Client: The target is an SRPBCC domain-containing protein from a Porphyromonadaceae bacterium: MSVMIRKEIKSEVIIHATPKIVWEHLINFEKYKEWNPFILSISGSLAKSAKMEVEIKPPNAKPMKFRPTIITVDEGKEIRWIGRLFIKGLFDGEHYFKLVKEGDTTRFIQGEIFSGILVPFMKTMIERNTLAGFQEMNLKLKKRVELSVCE

The starting minibinder is: EEFSEEPKAAKKALKKRLRNSGSPEIVRKIIAFFLRMFNGDGDDEEEEAVATLLAALAELAEEIEEEEEEEQ

In silico complex, binder last:
């Protein structure tokens, strides 16, 4: 009965720093405005069940604010949150960051699972623009982290 | 023709879900969300489906609001 259209987008980048260092930059929310072109601002407690305040700006879209709920915080490894934009089943987004240790480097993965009745109307707008936003963020995080370890 | 069938079915289901909610505010929030996130960069069929949806949602919000006033 609840078969919903689901669409997952996923991006990744290799960051030449350890997961611990990448994590420290990722959770330093106060500094996002200095480097992050996709998540313009983010605040709140990084704790399971906590509500976050997040402002995003995908390419070719206006900024939008969300209040997602944290569902996973695995220090140094994963942050996951879920946002219900309206009522359940219309448009839900499950966003994640994963840090996978690969020797002395980190595979940084950022993705989102979209689900709900509105998804068919959002495919190009979200998949193209949102994915590009993830990719831009990934590159800027990589650049910032890697510069921090070379200095 | 074939490419427009899924959006039409989704539109019908959405309108029913939103009418059952009885909240014109939720409908207006959906409209505002589309206007902020959609910049007309989809293909012609997607753009038409979104434009048609937004028009239908605007009408729906008015219908729900009128129904609430009549029930007072």
């Amino acid at each position: 009965m609840s078969v919903m259209i689901r669409k997952e987008i996923k991006s990744e980048v290799i960051i030449h720093a350890t997961p611990k260092i990448v994590w420290e930059h990722l959770i330093n929310f106060e500094k996002y405005k200095e480097w992050n072109p996709f998540i313009l601002s983010i605040s709140g407690s990084l704790a399971k069940s906590a509500k976050m305040e997040v402002e995003i700006k995908p390419p070719n879209a206006k900024p939008m604010k969300f209040r997602p709920t944290i569902i996973t915080v695995d220090e140094g490894k994963e942050i996951r949150w879920i946002g219900r934009l309206f009522i359940k089943g219309l448009f839900d987004g499950e966003h994640y960051f994963k840090l996978v240790k690969e020797g002395d480097t980190t595979r940084f993965i950022q993705g989102e699972i979209f689900s709900g009745i509105l998804v068919p109307f959002m495919k190009t707008m979200i998949e193209r623009n949102t994915l590009a936003g993830f990719q831009e963020m990934n590159l800027k995080l990589k650049k910032r982290v890697e510069l921090s370890v070379c200095e | 023709e074939e490419f427009s069938e899924e959006p039409k079915a989704a539109k019908k289901a959405l309108k029913k879900r939103l009418r059952n909610s009885g909240s014109p505010e939720i409908v207006r929030k959906i409209i505002a969300f589309f206007l902020r996130m959609f910049n007309g960069d989809g293909d012609d069929e997607e753009e038409e489906a979104v434009a048609t949806l937004l028009a239908a949602l605007a009408e729906l919000a008015e219908e729900i609001e009128e129904e609430e006033e009549e029930e007072q």

How does it sit?

Consultant: All structures and binding outcomes here are predicted, not measured. Three binder helices cover a hydrophobic patch around target F86, L118, F121 and M122. Binder R36, D41 and E46 add hydrogen bonds nearby.

Client: What about F to I at position 34 and E to L at position 46?

Consultant: F34 rests against target L118, F121 and M122, while E46 hydrogen-bonds to target K123 and T124. The predicted loss is large. No reliable pose emerges, perhaps because aromatic packing and a polar anchor disappear together.

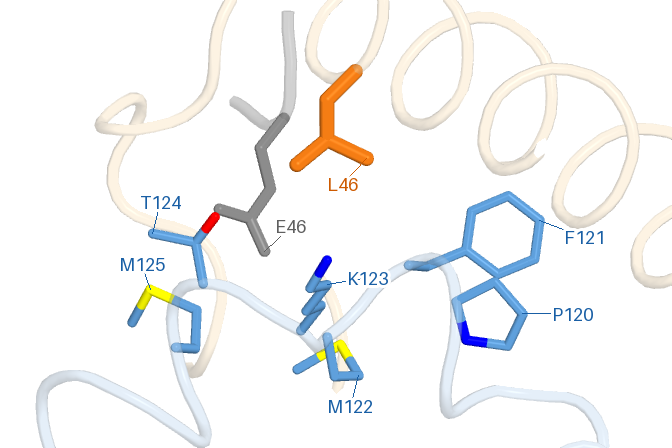
E to L at position 46 near target K123 and T124, with the old side chain gray, the new orange and target residues blue. Only one of the repeated predictions is pictured each time, with dashes for its possible hydrogen bonds; the text follows the consensus of the predictions, so the two can differ.

Client: P to Q at position 7, M to V at 37, V to T at 50 and A to E at 55?

Consultant: P7 touches target F121, M37 meets target P58 and M64, and the others contribute little contact. Computed binding is essentially unchanged. Q7 bonds to target P120's backbone and V37 meets target M64 and M125, without evident net benefit.

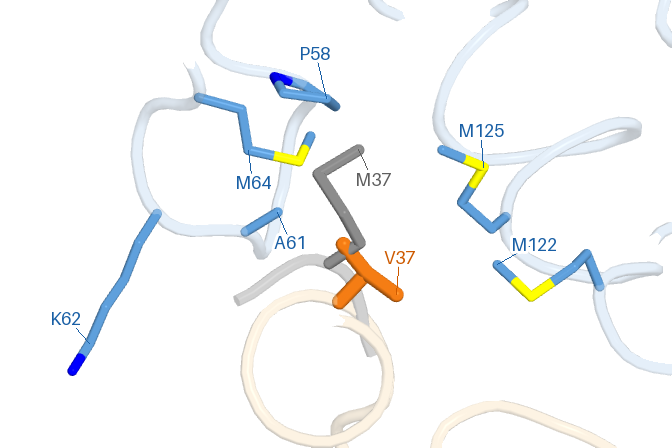
M to V at position 37 near target P58, M64 and M125.

Client: R to E at position 36 and E to D at 46?

Consultant: R36 bonds to the target backbone at K62 and P63, and E46 at K123 and T124. Predicted affinity is lower. D46 keeps its bonds and E36 forms a salt bridge with target K62, which may not repay the lost backbone bonds as the pose shifts.

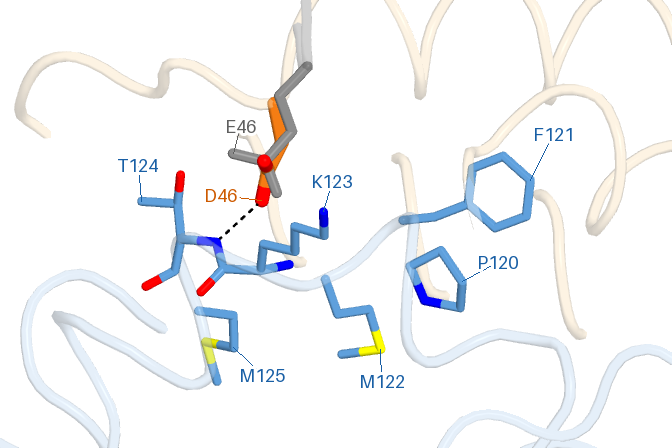
E to D at position 46 beside target K123 and T124.

Client: M to F at position 37 and F to H at 38?

Consultant: M37 contacts target P58 and M64; F38 has no steady partner. Predicted affinity stays similar. F37 lies against target A61 and M64, suggesting room for different hydrophobic shapes.

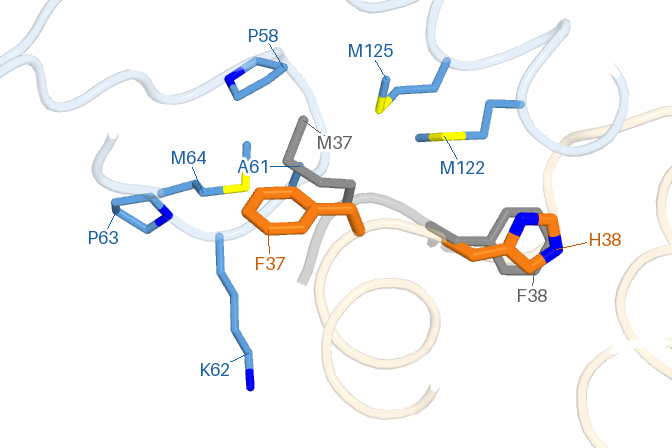
M to F at position 37 and F to H at 38, near target A61 and M64.

Client: I to K at position 26, I to S at 30, F to L at 33 and E to D at 46?

Consultant: I26 grazes target I87, I30 and F33 cover the patch around target F86, and E46 holds target T124. Computed binding goes down sharply. The pose moves, K26 and L33 lack steady contacts, and D46 pairs with target R128. Reduced hydrophobic coverage probably contributes.

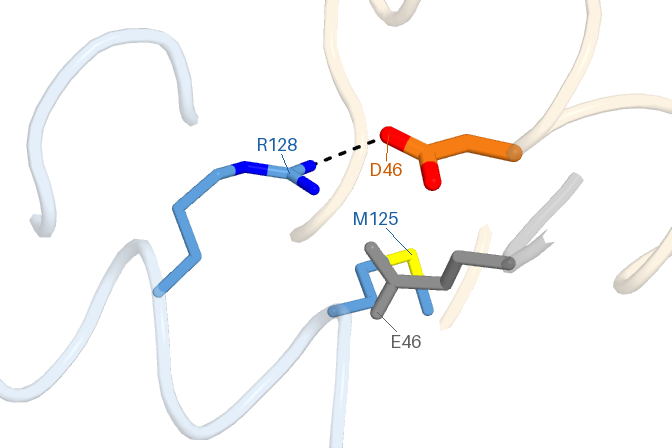
E to D at position 46 near target M125 and R128, with the old binder overlaid on the new pose.

Client: P to Q at position 7 and I to L at 26?

Consultant: P7 sits on target F121, and I26 scarcely reaches target I87. The pair brings a predicted gain and enters the working design. Q7 bonds to target P120's backbone, while L26 contacts target F86 and I87. Leucine's shape may fit better, though neither substitution is isolated.

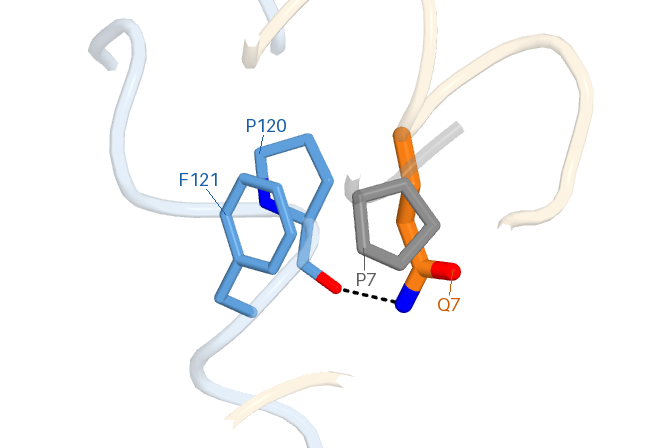
P to Q at position 7 beside target P120 and F121.

Client: F to Q at position 34 and M to V at 37?

Consultant: F34 covers target L118, F121 and M122; M37 now meets target A61 and M125. This design is predicted to bind far worse. It has no dependable pose, plausibly because polar glutamine suits that oily surface poorly.

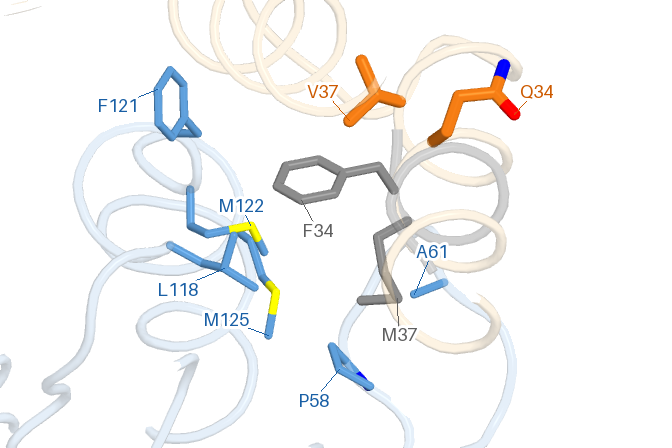
F to Q at position 34 and M to V at 37, overlaid on the earlier pose near target L118 and M125.

Client: A to S at position 10, L to T at 14, I to L at 30 and V to L at 50?

Consultant: A10 touches target P120 and F121, L14 and I30 share target L118, and V50 brushes target F121. Predicted affinity is much lower. The pose is uncertain; adding hydroxyls to the first helix's hydrophobic face may be costly.

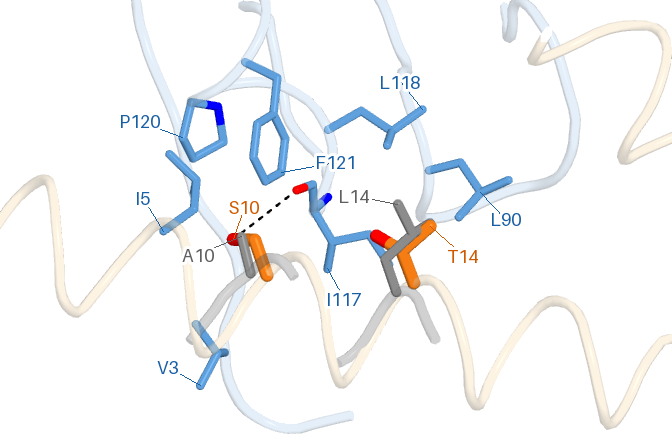
L to T at position 14 and A to S at 10, near target I117, L118 and F121.

Client: R to T at position 17 and I to F at 30?

Consultant: R17 contacts target I87, I117 and the K88 backbone; I30 meets target F86 and L118. These are predicted to destabilize the complex greatly. T17 loses contact, and although F30 adds target L90, its bulk may disturb neighboring packing.

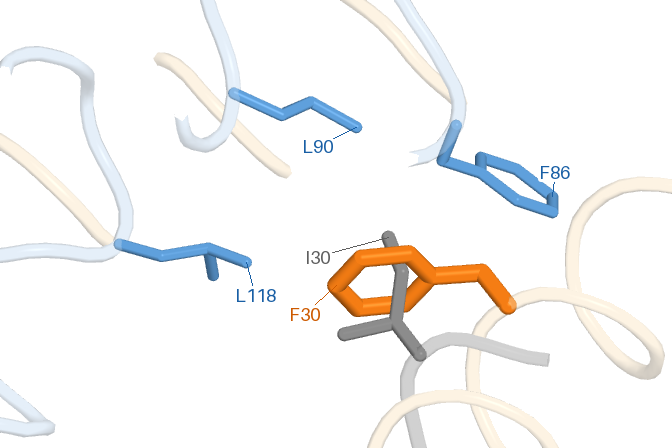
I to F at position 30 among target F86, L90 and L118.

Client: K to R at position 29 and M to V at 37?

Consultant: K29 skims target F86, and M37 touches target A61 and M125. Computed binding goes up, so both carry forward. R29 lies against target F86 and bonds to target L85's backbone, while V37 meets target M64 and M125. Together they may seat the second helix better.

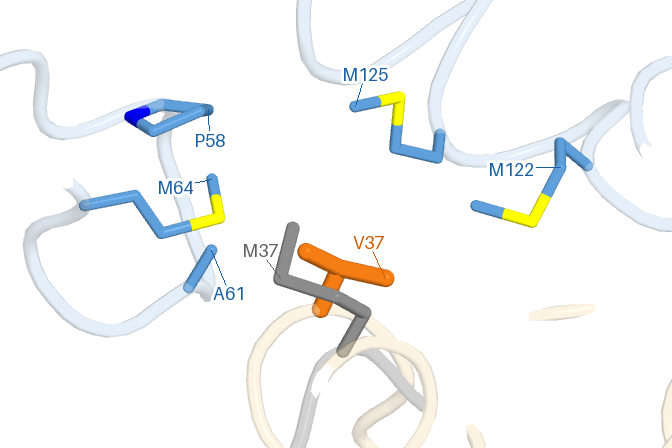
M to V at position 37 near target M64 and M125.

Client: E to V at position 2, R to K at 17, F to M at 34 and G to E at 40?

Consultant: E2 and G40 lack steady partners, R17 bonds to target K88, and F34 covers target L118, F121 and M122. This is predicted to bind better and becomes the working design. E40 reaches target N60, but K17 lacks the bond and M34 makes only glancing contact, so the contacts don't explain the gain.

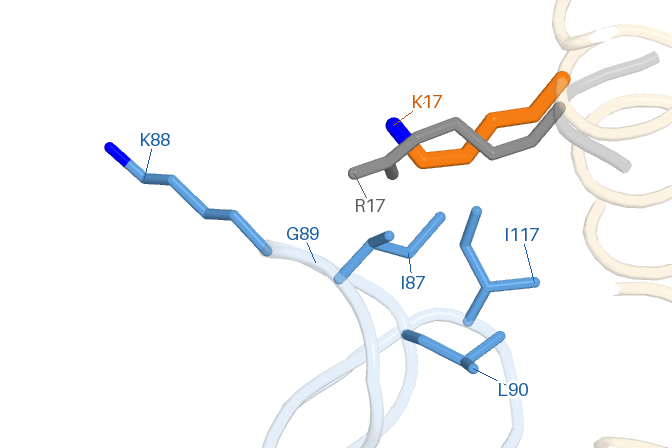
R to K at position 17 near target I87 and K88.

Client: E to S at position 1, K to V at 11, I to V at 30 and N to A at 39?

Consultant: E1 is unengaged, K11 grazes target F121, I30 contacts target F86, L90 and L118, and N39 bonds to target N60. Predicted affinity is higher, and all four stay. V11 settles against target F121, A39 meets target T124, and binder D41 regains its bonds to target R128; any of these could help.

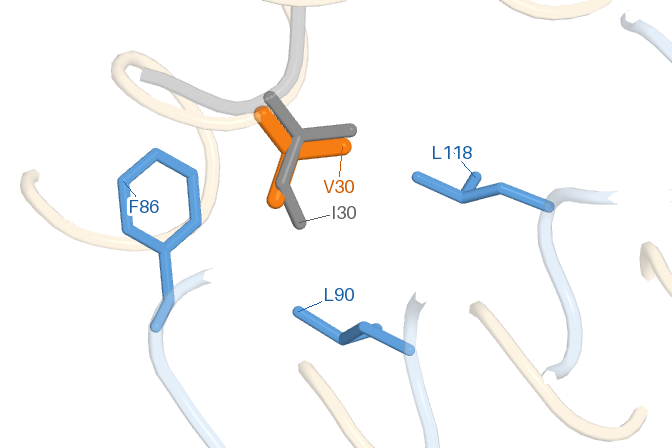
I to V at position 30 near target F86, L90 and L118.

Client: L to P at position 26, F to Y at 33, M to I at 34 and D to Q at 43?

Consultant: L26 and F33 share target F86, F33 also reaches target F91 and M122, M34 touches target L118, and D43 skims target T124. A large predicted loss follows. The pose shifts, P26 disengages and Y33 keeps only target L85 and L118. Proline may distort the helix, and tyrosine's hydroxyl may resist burial.

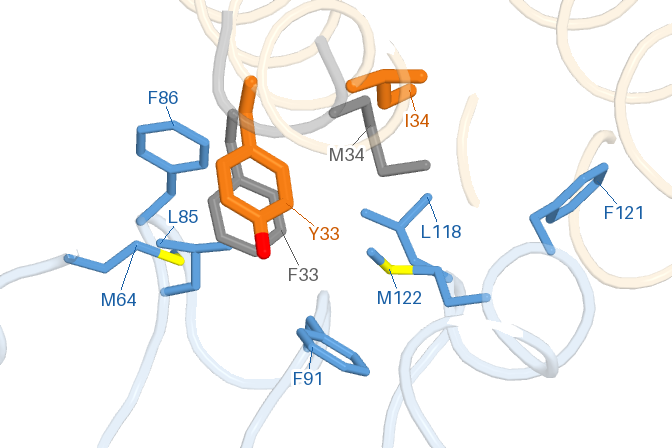
F to Y at position 33 and M to I at 34, near target L85, F91 and L118.

Client: E to V at position 6, Q to N at 7, D to T at 41 and V to T at 50?

Consultant: E6 and Q7 contact target P120, D41 bonds to target R128 and N129, and V50 brushes target F121. Computed binding goes down. V6 loses contact, while N7 and T41 pack without their predecessors' polar bonds, a likely cost.

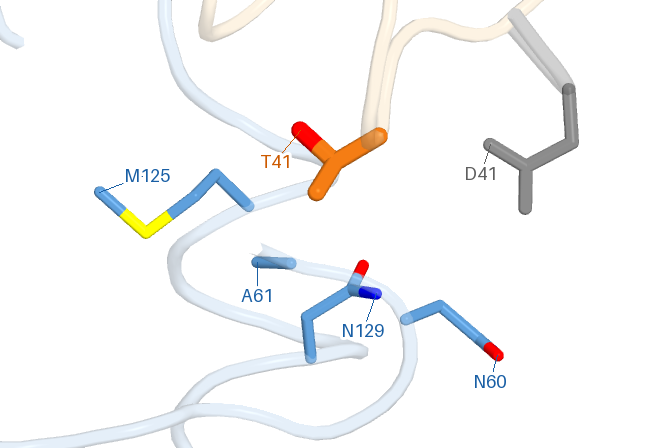
D to T at position 41 near target M125 and N129, with the old binder overlaid on the new pose.

Client: F to W at position 3, R to Y at 36, G to D at 42 and D to K at 43?

Consultant: F3 touches target F121, R36 holds target K62 and P63, and the other two graze target T124. The design is predicted to bind worse. W3 and Y36 preserve their contacts, but binder V30 and F33 leave target L118, suggesting an indirect effect on packing.

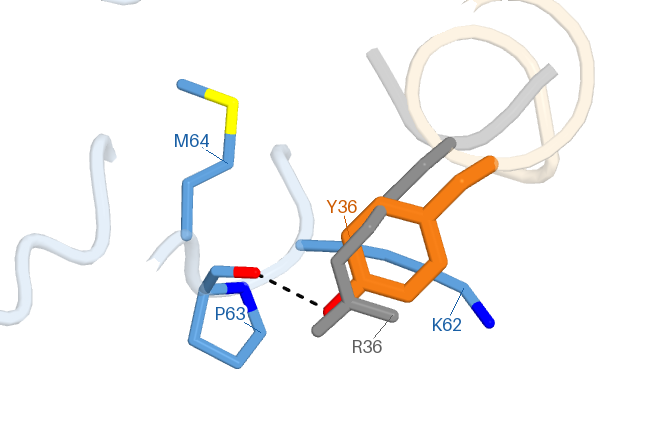
R to Y at position 36 beside target K62 and P63.

Client: R to S at position 29 and D to E at 41?

Consultant: R29 leans on target F86; D41 engages target R128 and N129. Predicted affinity is lower. S29 still touches target F86, but E41 loses the salt bridge and the bond to target N129, so side-chain length may matter alongside charge.

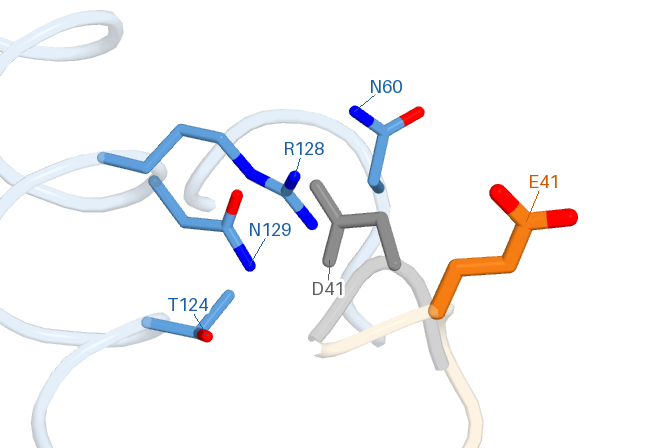
D to E at position 41 near target R128 and N129.

Client: K to R at position 15 and R to Q at 36?

Consultant: K15 has no steady partner, and R36 contacts target K62 and P63. Computed binding is about level, leaving the working design as it is. Q36 keeps both contacts, suggesting that positive charge is dispensable there.

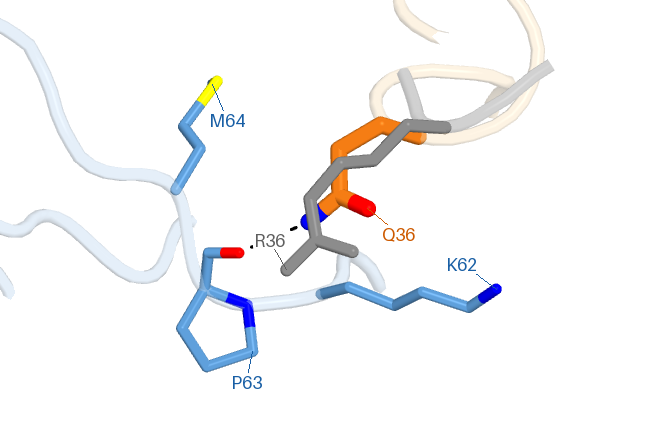
R to Q at position 36 beside target K62 and P63.

Client: Which design is best overall?

Consultant: The working design, predicted to bind far better than the start, with a confidently modelled interface: SVFSEEQKAAVKALKKKLRNSGSPELVRRVIAFMLRVFAEDGDDEEEEAVATLLAALAELAEEIEEEEEEEQ

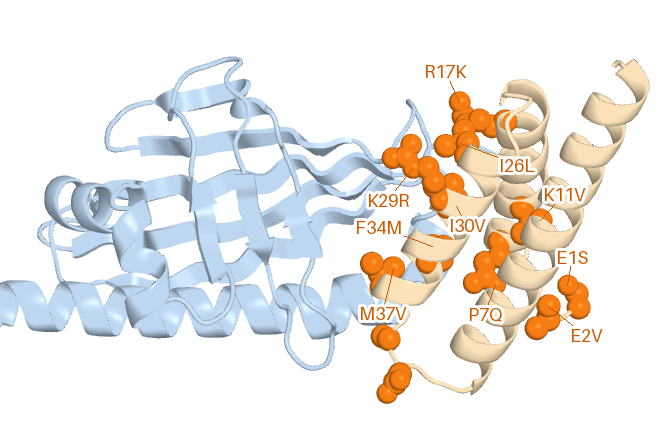
The final complex, with the target pale blue, the binder pale orange and side chains that differ from the start as orange spheres.

Client: What does this target want from a binder?

Consultant: The predictions favor hydrophobic coverage of target F86, I87 and L118 by binder L14, L26, V30 and F33, with methionine or phenylalanine at 34. Binder F3, A10, V11 and L53 surround target F121, while position 37 accepts several nonpolar shapes.

Around that core, they favor polar side chains of suitable reach: Q7 for target P120's backbone, arginine or lysine at 17 for target K88's backbone, a hydrogen-bond donor at 36 for target P63, D41 for target R128 and N129, and E46 for target K123 and T124.

They disfavor designs with polar residues in the core, an aromatic ring at 30, proline at 26, an acid at 36 or replacements for D41. Because the substitutions come in groups, each single-position preference remains an inference.